# Shaping a minibinder for an Archangiaceae protein

The starting design is a 91-residue minibinder that rests its third and fourth helices and a trailing loop against a mostly helical surface. Its target is a Myxococcales-restricted protein of the TIGR02265 family, from Archangiaceae.

Target sequence: MGFEKQDREQYSGSLFKACLSGLDSMGLRSVVRTMVPPHVQRLMDAPPPPTAWREGDELMLLFNAVQRLQGQDGLRQLGYAAMNGSMGRFLKPLMQTVFSRYGRGPAALFQHLDSIFRPFFQELDFQFLADGARSGTVQIRSKHPKGPASWAAWEGALRILFDECGITAGVISPAVLSEGGHLSSMRVRW

Starting binder: SSALEKEIEAILRRIGALVRVDLTEEQIKRIARKGARSKMVLNHIQSVADLVDENVDTPEFEDDLPMFQALIRFLINLVENGFGGKDDDDD

Predicted complex (target, then binder):
Amino acid sequence: MGFEKQDREQYSGSLFKACLSGLDSMGLRSVVRTMVPPHVQRLMDAPPPPTAWREGDELMLLFNAVQRLQGQDGLRQLGYAAMNGSMGRFLKPLMQTVFSRYGRGPAALFQHLDSIFRPFFQELDFQFLADGARSGTVQIRSKHPKGPASWAAWEGALRILFDECGITAGVISPAVLSEGGHLSSMRVRW
Amino acid sequence: SSALEKEIEAILRRIGALVRVDLTEEQIKRIARKGARSKMVLNHIQSVADLVDENVDTPEFEDDLPMFQALIRFLINLVENGFGGKDDDDD
Repeated sequence: MGFEKQDREQYSGSLFKACLSGLDSMGLRSVVRTMVPPHVQRLMDAPPPPTAWREGDELMLLFNAVQRLQGQDGLRQLGYAAMNGSMGRFLKPLMQTVFSRYGRGPAALFQHLDSIFRPFFQELDFQFLADGARSGTVQIRSKHPKGPASWAAWEGALRILFDECGITAGVISPAVLSEGGHLSSMRVRW
Repeated sequence: SSALEKEIEAILRRIGALVRVDLTEEQIKRIARKGARSKMVLNHIQSVADLVDENVDTPEFEDDLPMFQALIRFLINLVENGFGGKDDDDD
């Protein structure tokens, strides 16, 4: 059971602009613009300042358009493209710092997710619960509830960790949502 | 403080001003001291400074300010807490 009664999300201008950059890299920005209402079109044309915070349906409507075009895999691809395009070069020094301390590999990154991501997503808490040498569960807790589409985008975004390790066989299972959209659990293996 | 510590302090004052983060004098001195004693911390400081220098004159810099500020928050946390809550070994 999702939280379908919640169609509003809190998000930053930085996050919204990252999503637009992701759409550009996928070649989808123009077509998605034709699929959303005028108030979302205006926001796409004049995005909020990166430090601004908003609450509304705009992110959900943007994600719904991507889902109609390319399904859940499209949402994952958007999340990856947004993360890699907007944050990749900023995340790389952080991931290299983790490698220099704890050794190169997905386990090192997953065990230190909060240190890597919290500086960029101060409203999120990250935890990794290992259940094997090459597997475990990523838990992401949000102060503000997020919809299934936003969590699907996060599944895609986390793939950047496997990329940094040079791992192509990594698997991130679909998010299991709980606590009214405040908690997402994603099983990972590599 | 050593010559390396003073150089790091100057870097921190410069990048903090450029990305609009008000580092306190105590933070600057702590980070510089740790950077002089830990290659990991020094390398991170240099990486952030390089990214700032590569981007400061670009039209995208203002849009990227939250990202640079996040890198500085990571640096502060790394110095204050380390990974796992213990001081880093001197490198």

The binder's helix 4 lays M67, L71 and F74 across a nonpolar patch that includes target F90, L94, P119 and F120. Helix 3 runs alongside, and binder F83 reaches from the loop to target V98 and Y102. All structures and outcomes here are computed, with no experimental measurement behind them.

## S47T and A70L

Do S47T and A70L give better predicted affinity than the starting design has? No, about equal, so the start remains the running best.

On helix 3, threonine touches target P93 as serine does. On helix 4, leucine keeps alanine's contact with target F120 but loses P119, and binder R73 lets go of target P119 and Q122.

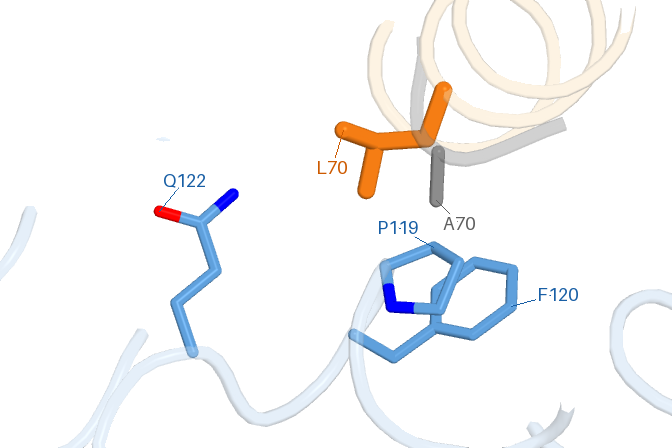
A70L beside target P119, F120 and Q122, with the old side chain gray, the new one orange and target residues blue. Each close-up shows one of several predicted models, with close polar atoms joined by dashes; only those that persist from model to model count as bonds in the text.

## D88N

Does D88N improve or worsen predicted binding? Neither; it looks neutral, and D88 stays.

Removing this loop residue's charge ends its salt bridge with target R101, which suggests the bridge contributes little.

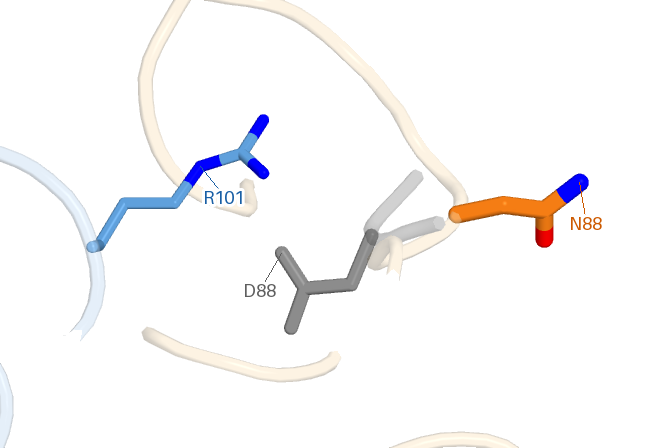
D88N beside target R101.

## F74L

Up, down or flat: where does F74L take predicted binding? Far down, so F74 stays.

From helix 4, the phenylalanine spans target L94, T97, S115 and P119, whereas leucine reaches only L94. Binder R73 also loses its hydrogen bonds to the target. The site seems to need the ring's breadth as well as its nonpolar character.

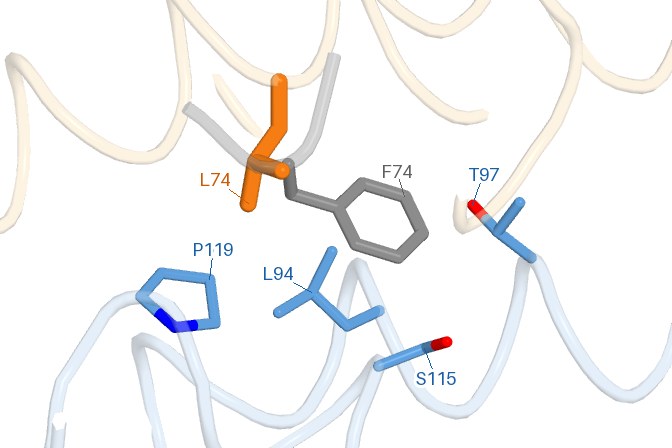
F74L among target L94, T97, S115 and P119.

## M67F and F68I

Do M67F and F68I give better predicted affinity than the running best has? No, poorer, and both are dropped.

Both sit on helix 4. F67 retains methionine's contacts with target M87, F90 and F120 and adds S14, while I68 still meets target F90. Binder R73 loses target Q122. Flexible methionine may fit better than a rigid ring, but either replacement could be responsible.

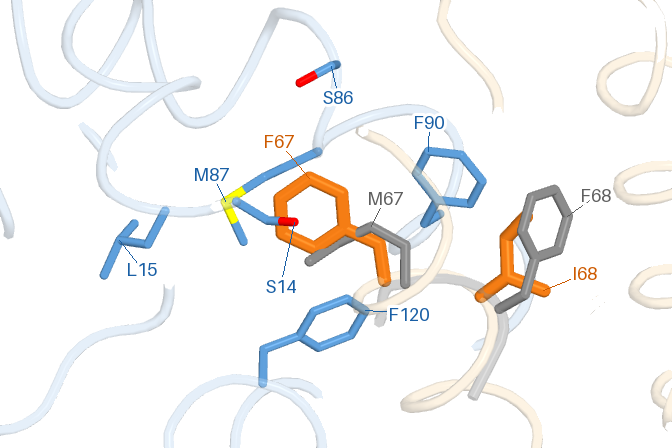
M67F and F68I near target S14, M87, F90 and F120.

## R73L and F83T

Do R73L and F83T improve or worsen predicted binding? They worsen it, so neither is kept.

On helix 4, leucine cannot make arginine's hydrogen bonds to target Q122 and the P119 backbone. In the loop, threonine keeps a backbone hydrogen bond to target Y102 but gives up the ring's packing against T97, V98, Y102, H112 and S115. Either loss could matter.

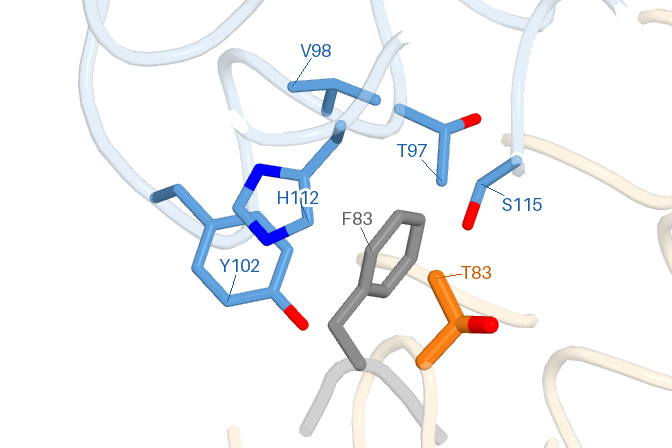
F83T among target T97, V98, Y102, H112 and S115.

## F68Y and D87P

Is predicted binding up, down or flat with F68Y and D87P? Up, and this candidate becomes the running best.

Tyrosine keeps an aromatic ring against target F90. In the loop, aspartate only grazes target R101, and proline has no steady partner. Nearby contacts shift: binder L71 gains target F120, while binder N55 loses its hydrogen bond to target R89. Proline may stiffen the loop, but the contacts do not clearly explain the gain.

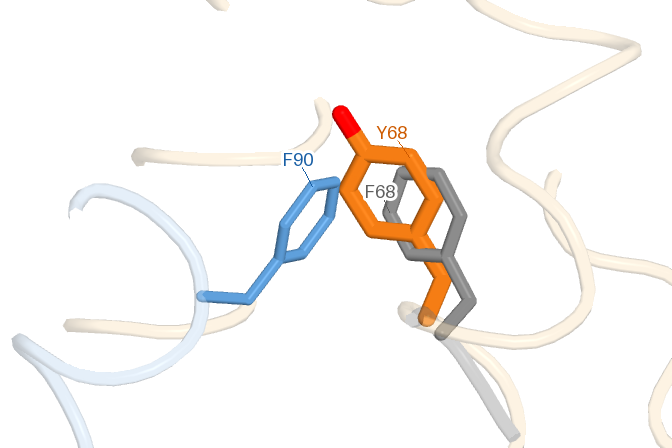
F68Y beside target F90.

## M67T and L71K

Do M67T and L71K raise predicted affinity above that of the running best? No, it is far poorer, and both are discarded.

The original helix 4 side chains together cover target M87, F90, L94 and F120. With the replacements, the binder cannot be placed reliably. A short polar residue and a charged one probably suit this oily patch badly, though their effects cannot be separated.

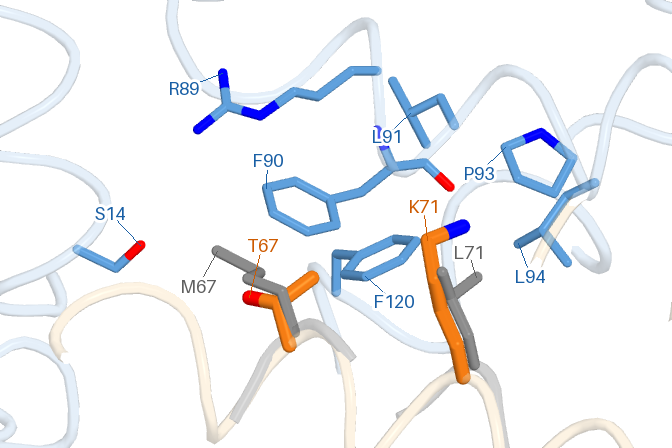
M67T and L71K, laid onto the earlier design's pose, near target F90, L94 and F120.

## D64G and D89K

Are D64G and D89K expected to improve or worsen binding? Neither; the running best stands.

On helix 4, glycine gives up the salt bridge to target R89 and only brushes F90. In the loop, lysine loses aspartate's faint contact with target R101. This salt bridge also appears dispensable.

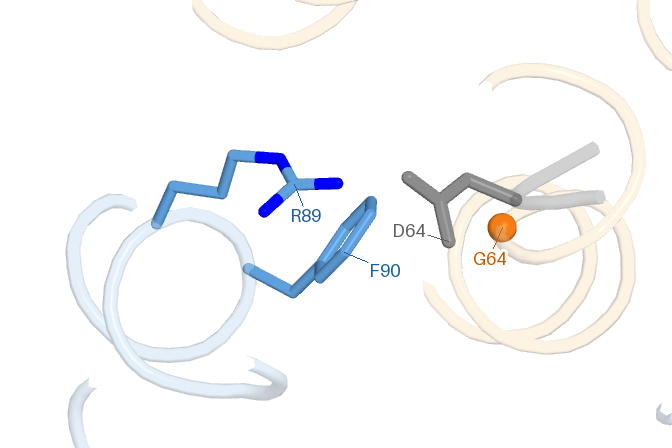
D64G beside target R89 and F90.

## D88E

Up, down or flat: how does D88E affect predicted binding? Flat, so aspartate stays.

Glutamate keeps the charge, yet the longer side chain forms no steady bridge to target R101, which binder K86 now touches. As with D88N, losing the bridge seems to cost little.

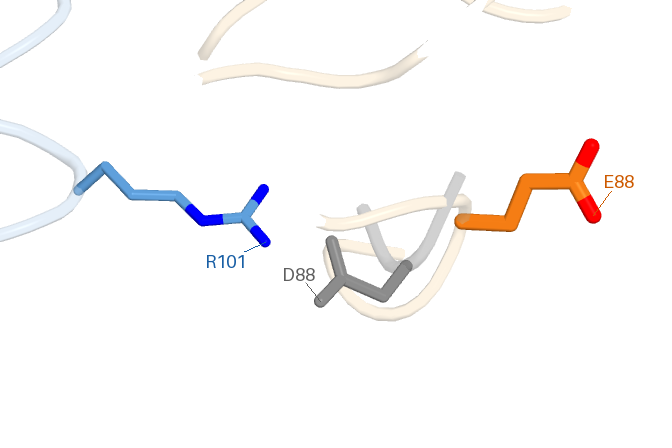
D88E beside target R101.

## A70I

Does A70I give better predicted affinity than the running best has? Yes, and it is carried forward.

Isoleucine meets target P119 and F120, as alanine does, but with more nonpolar surface. Binder N43 also gains a hydrogen bond to the target Q96 backbone, and binder L71 reaches target P93. Shape may matter, since leucine here loses P119 and brings no gain, although that candidate also carries S47T on an earlier background.

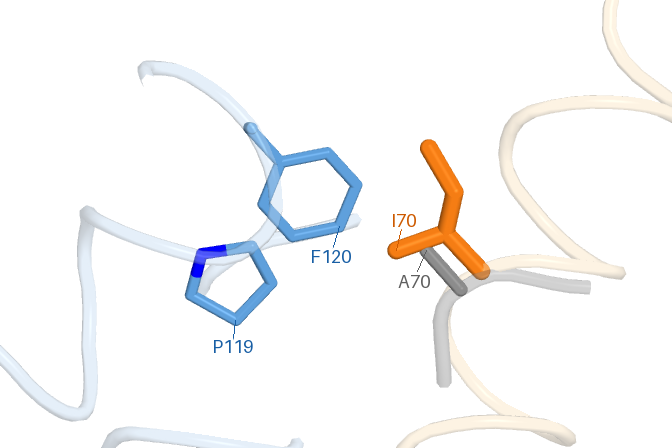
A70I beside target P119 and F120.

## H44F and F83L

Do H44F and F83L improve or worsen predicted binding? They improve it, and both join the running best.

On helix 3, histidine's hydrogen bond to target T97 gives way to a ring lying against P93 and L94. In the loop, leucine holds target T97, V98 and Y102, releases H112 and S115, and adds R101. Binder L78 also settles against target T97. Better nonpolar fit is plausible, but neither replacement can be credited alone.

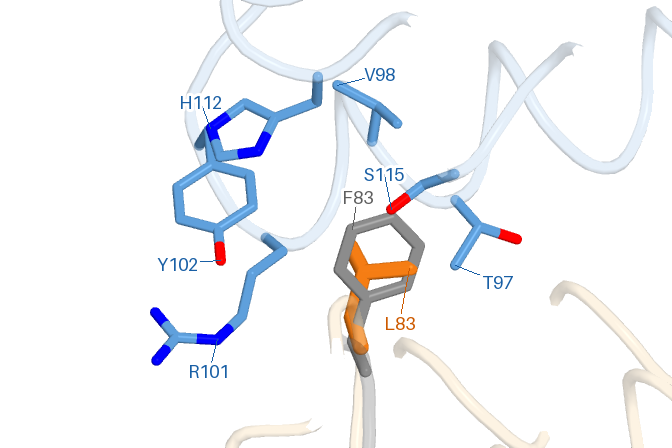
F83L among target T97, V98, R101, Y102, H112 and S115.

## L71A and L83R

Do L71A and L83R send predicted binding up or down, or leave it flat? Far down, so both leucines stay.

No dependable arrangement of the complex emerges. Alanine presumably leaves a gap over target L94 and F120, while arginine would bring positive charge next to target V98 and R101. Either could disrupt the interface.

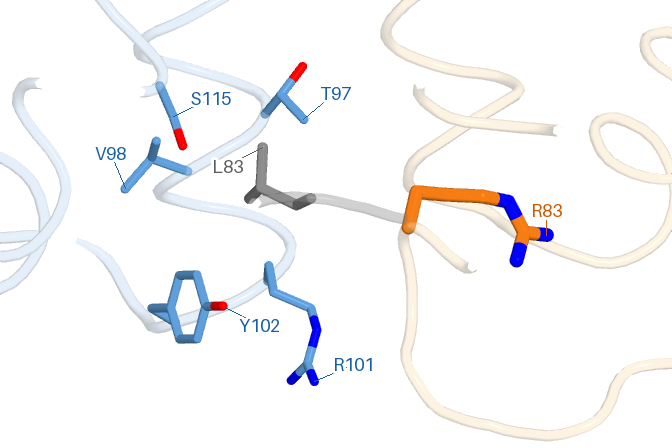
L83R, laid onto the earlier design's pose, near target T97, V98, R101 and Y102.

## M67F and I70A

Do M67F and I70A better the running best's predicted affinity? No, it is poorer, and neither is adopted.

F67 again adds target S14. Alanine still touches target P119 and F120, but with less bulk, and binder L78 loses target T97. Undoing the helpful A70I probably contributes, while the ring's own effect remains uncertain.

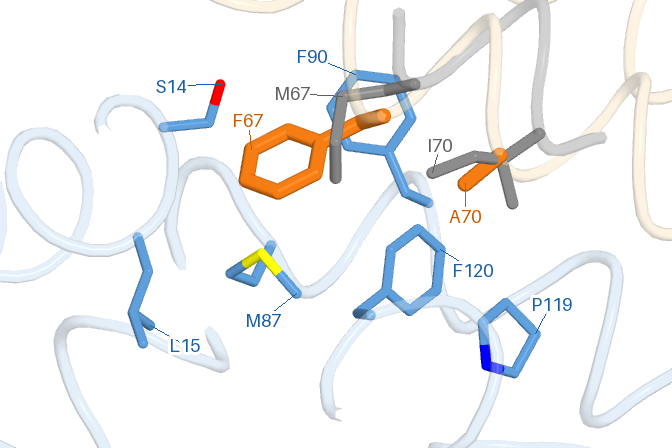
M67F and I70A near target S14, M87, F90, P119 and F120.

## L78R

Does L78R improve or worsen predicted binding? It worsens it, so L78 stays.

This helix 4 leucine rests against target T97, which arginine scarcely reaches. Binder L83 also loses target T97 and V98, suggesting that the long, charged side chain unsettles the neighboring loop.

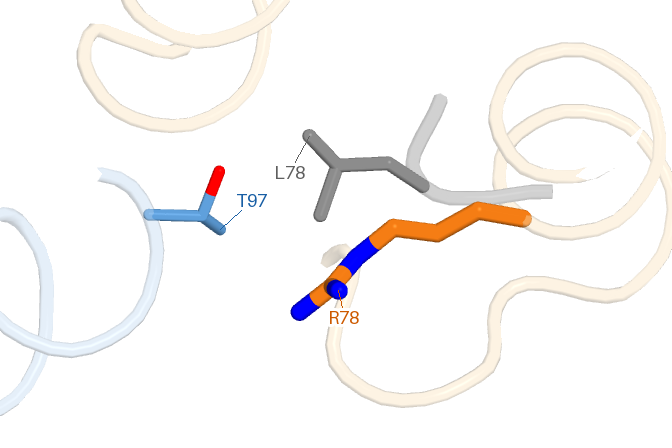
L78R beside target T97.

## S47A and D89F

Up, down or flat: what do S47A and D89F do to predicted binding? Flat, and the running best is unchanged.

Alanine preserves serine's contact with target P93, so the hydroxyl seems unnecessary. In the loop, phenylalanine finds no lasting partner where aspartate skims target R101.

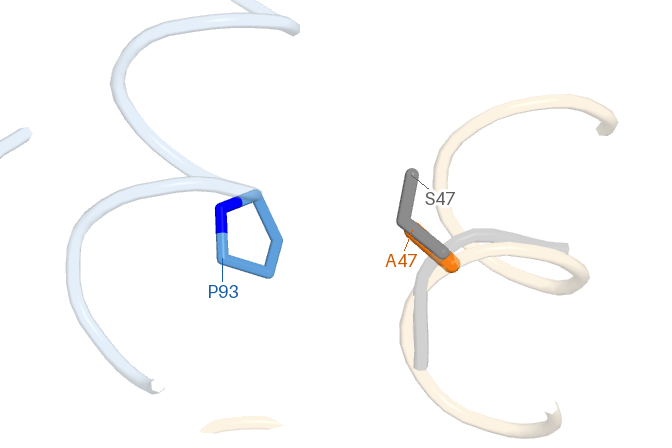
S47A beside target P93.

## What this target wants from a binder

The overall best design carries H44F, F68Y, A70I, F83L and D87P. Its predicted binding is far better than the start's, and its interface is modelled with confidence.

Final binder: SSALEKEIEAILRRIGALVRVDLTEEQIKRIARKGARSKMVLNFIQSVADLVDENVDTPEFEDDLPMYQILIRFLINLVENGLGGKPDDDD

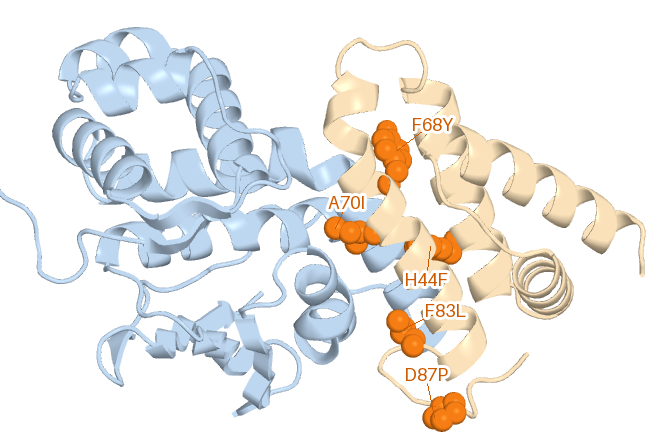
The final complex, with the target pale blue, the binder pale orange and side chains that differ from the start as orange spheres.

The predictions favor a continuous nonpolar face on helix 4. That means methionine at binder 67 and leucine at 71 around target M87, F90, L94 and F120, isoleucine at 70 over target P119 and F120, phenylalanine at 74 between target L94 and P119, and leucine at 78 against target T97. They also favor phenylalanine at 44 with leucine at 83, and tyrosine at 68 with proline at 87, each supported only as a pair.

The salt bridges from binder 64 and 88 appear to matter little, as do the replacements tried at 47 and 89. The predictions argue against shrinking 74 or placing arginine at 78. On evidence from paired replacements, they also disfavor phenylalanine or threonine at 67, and small or positively charged side chains at 71 and 83.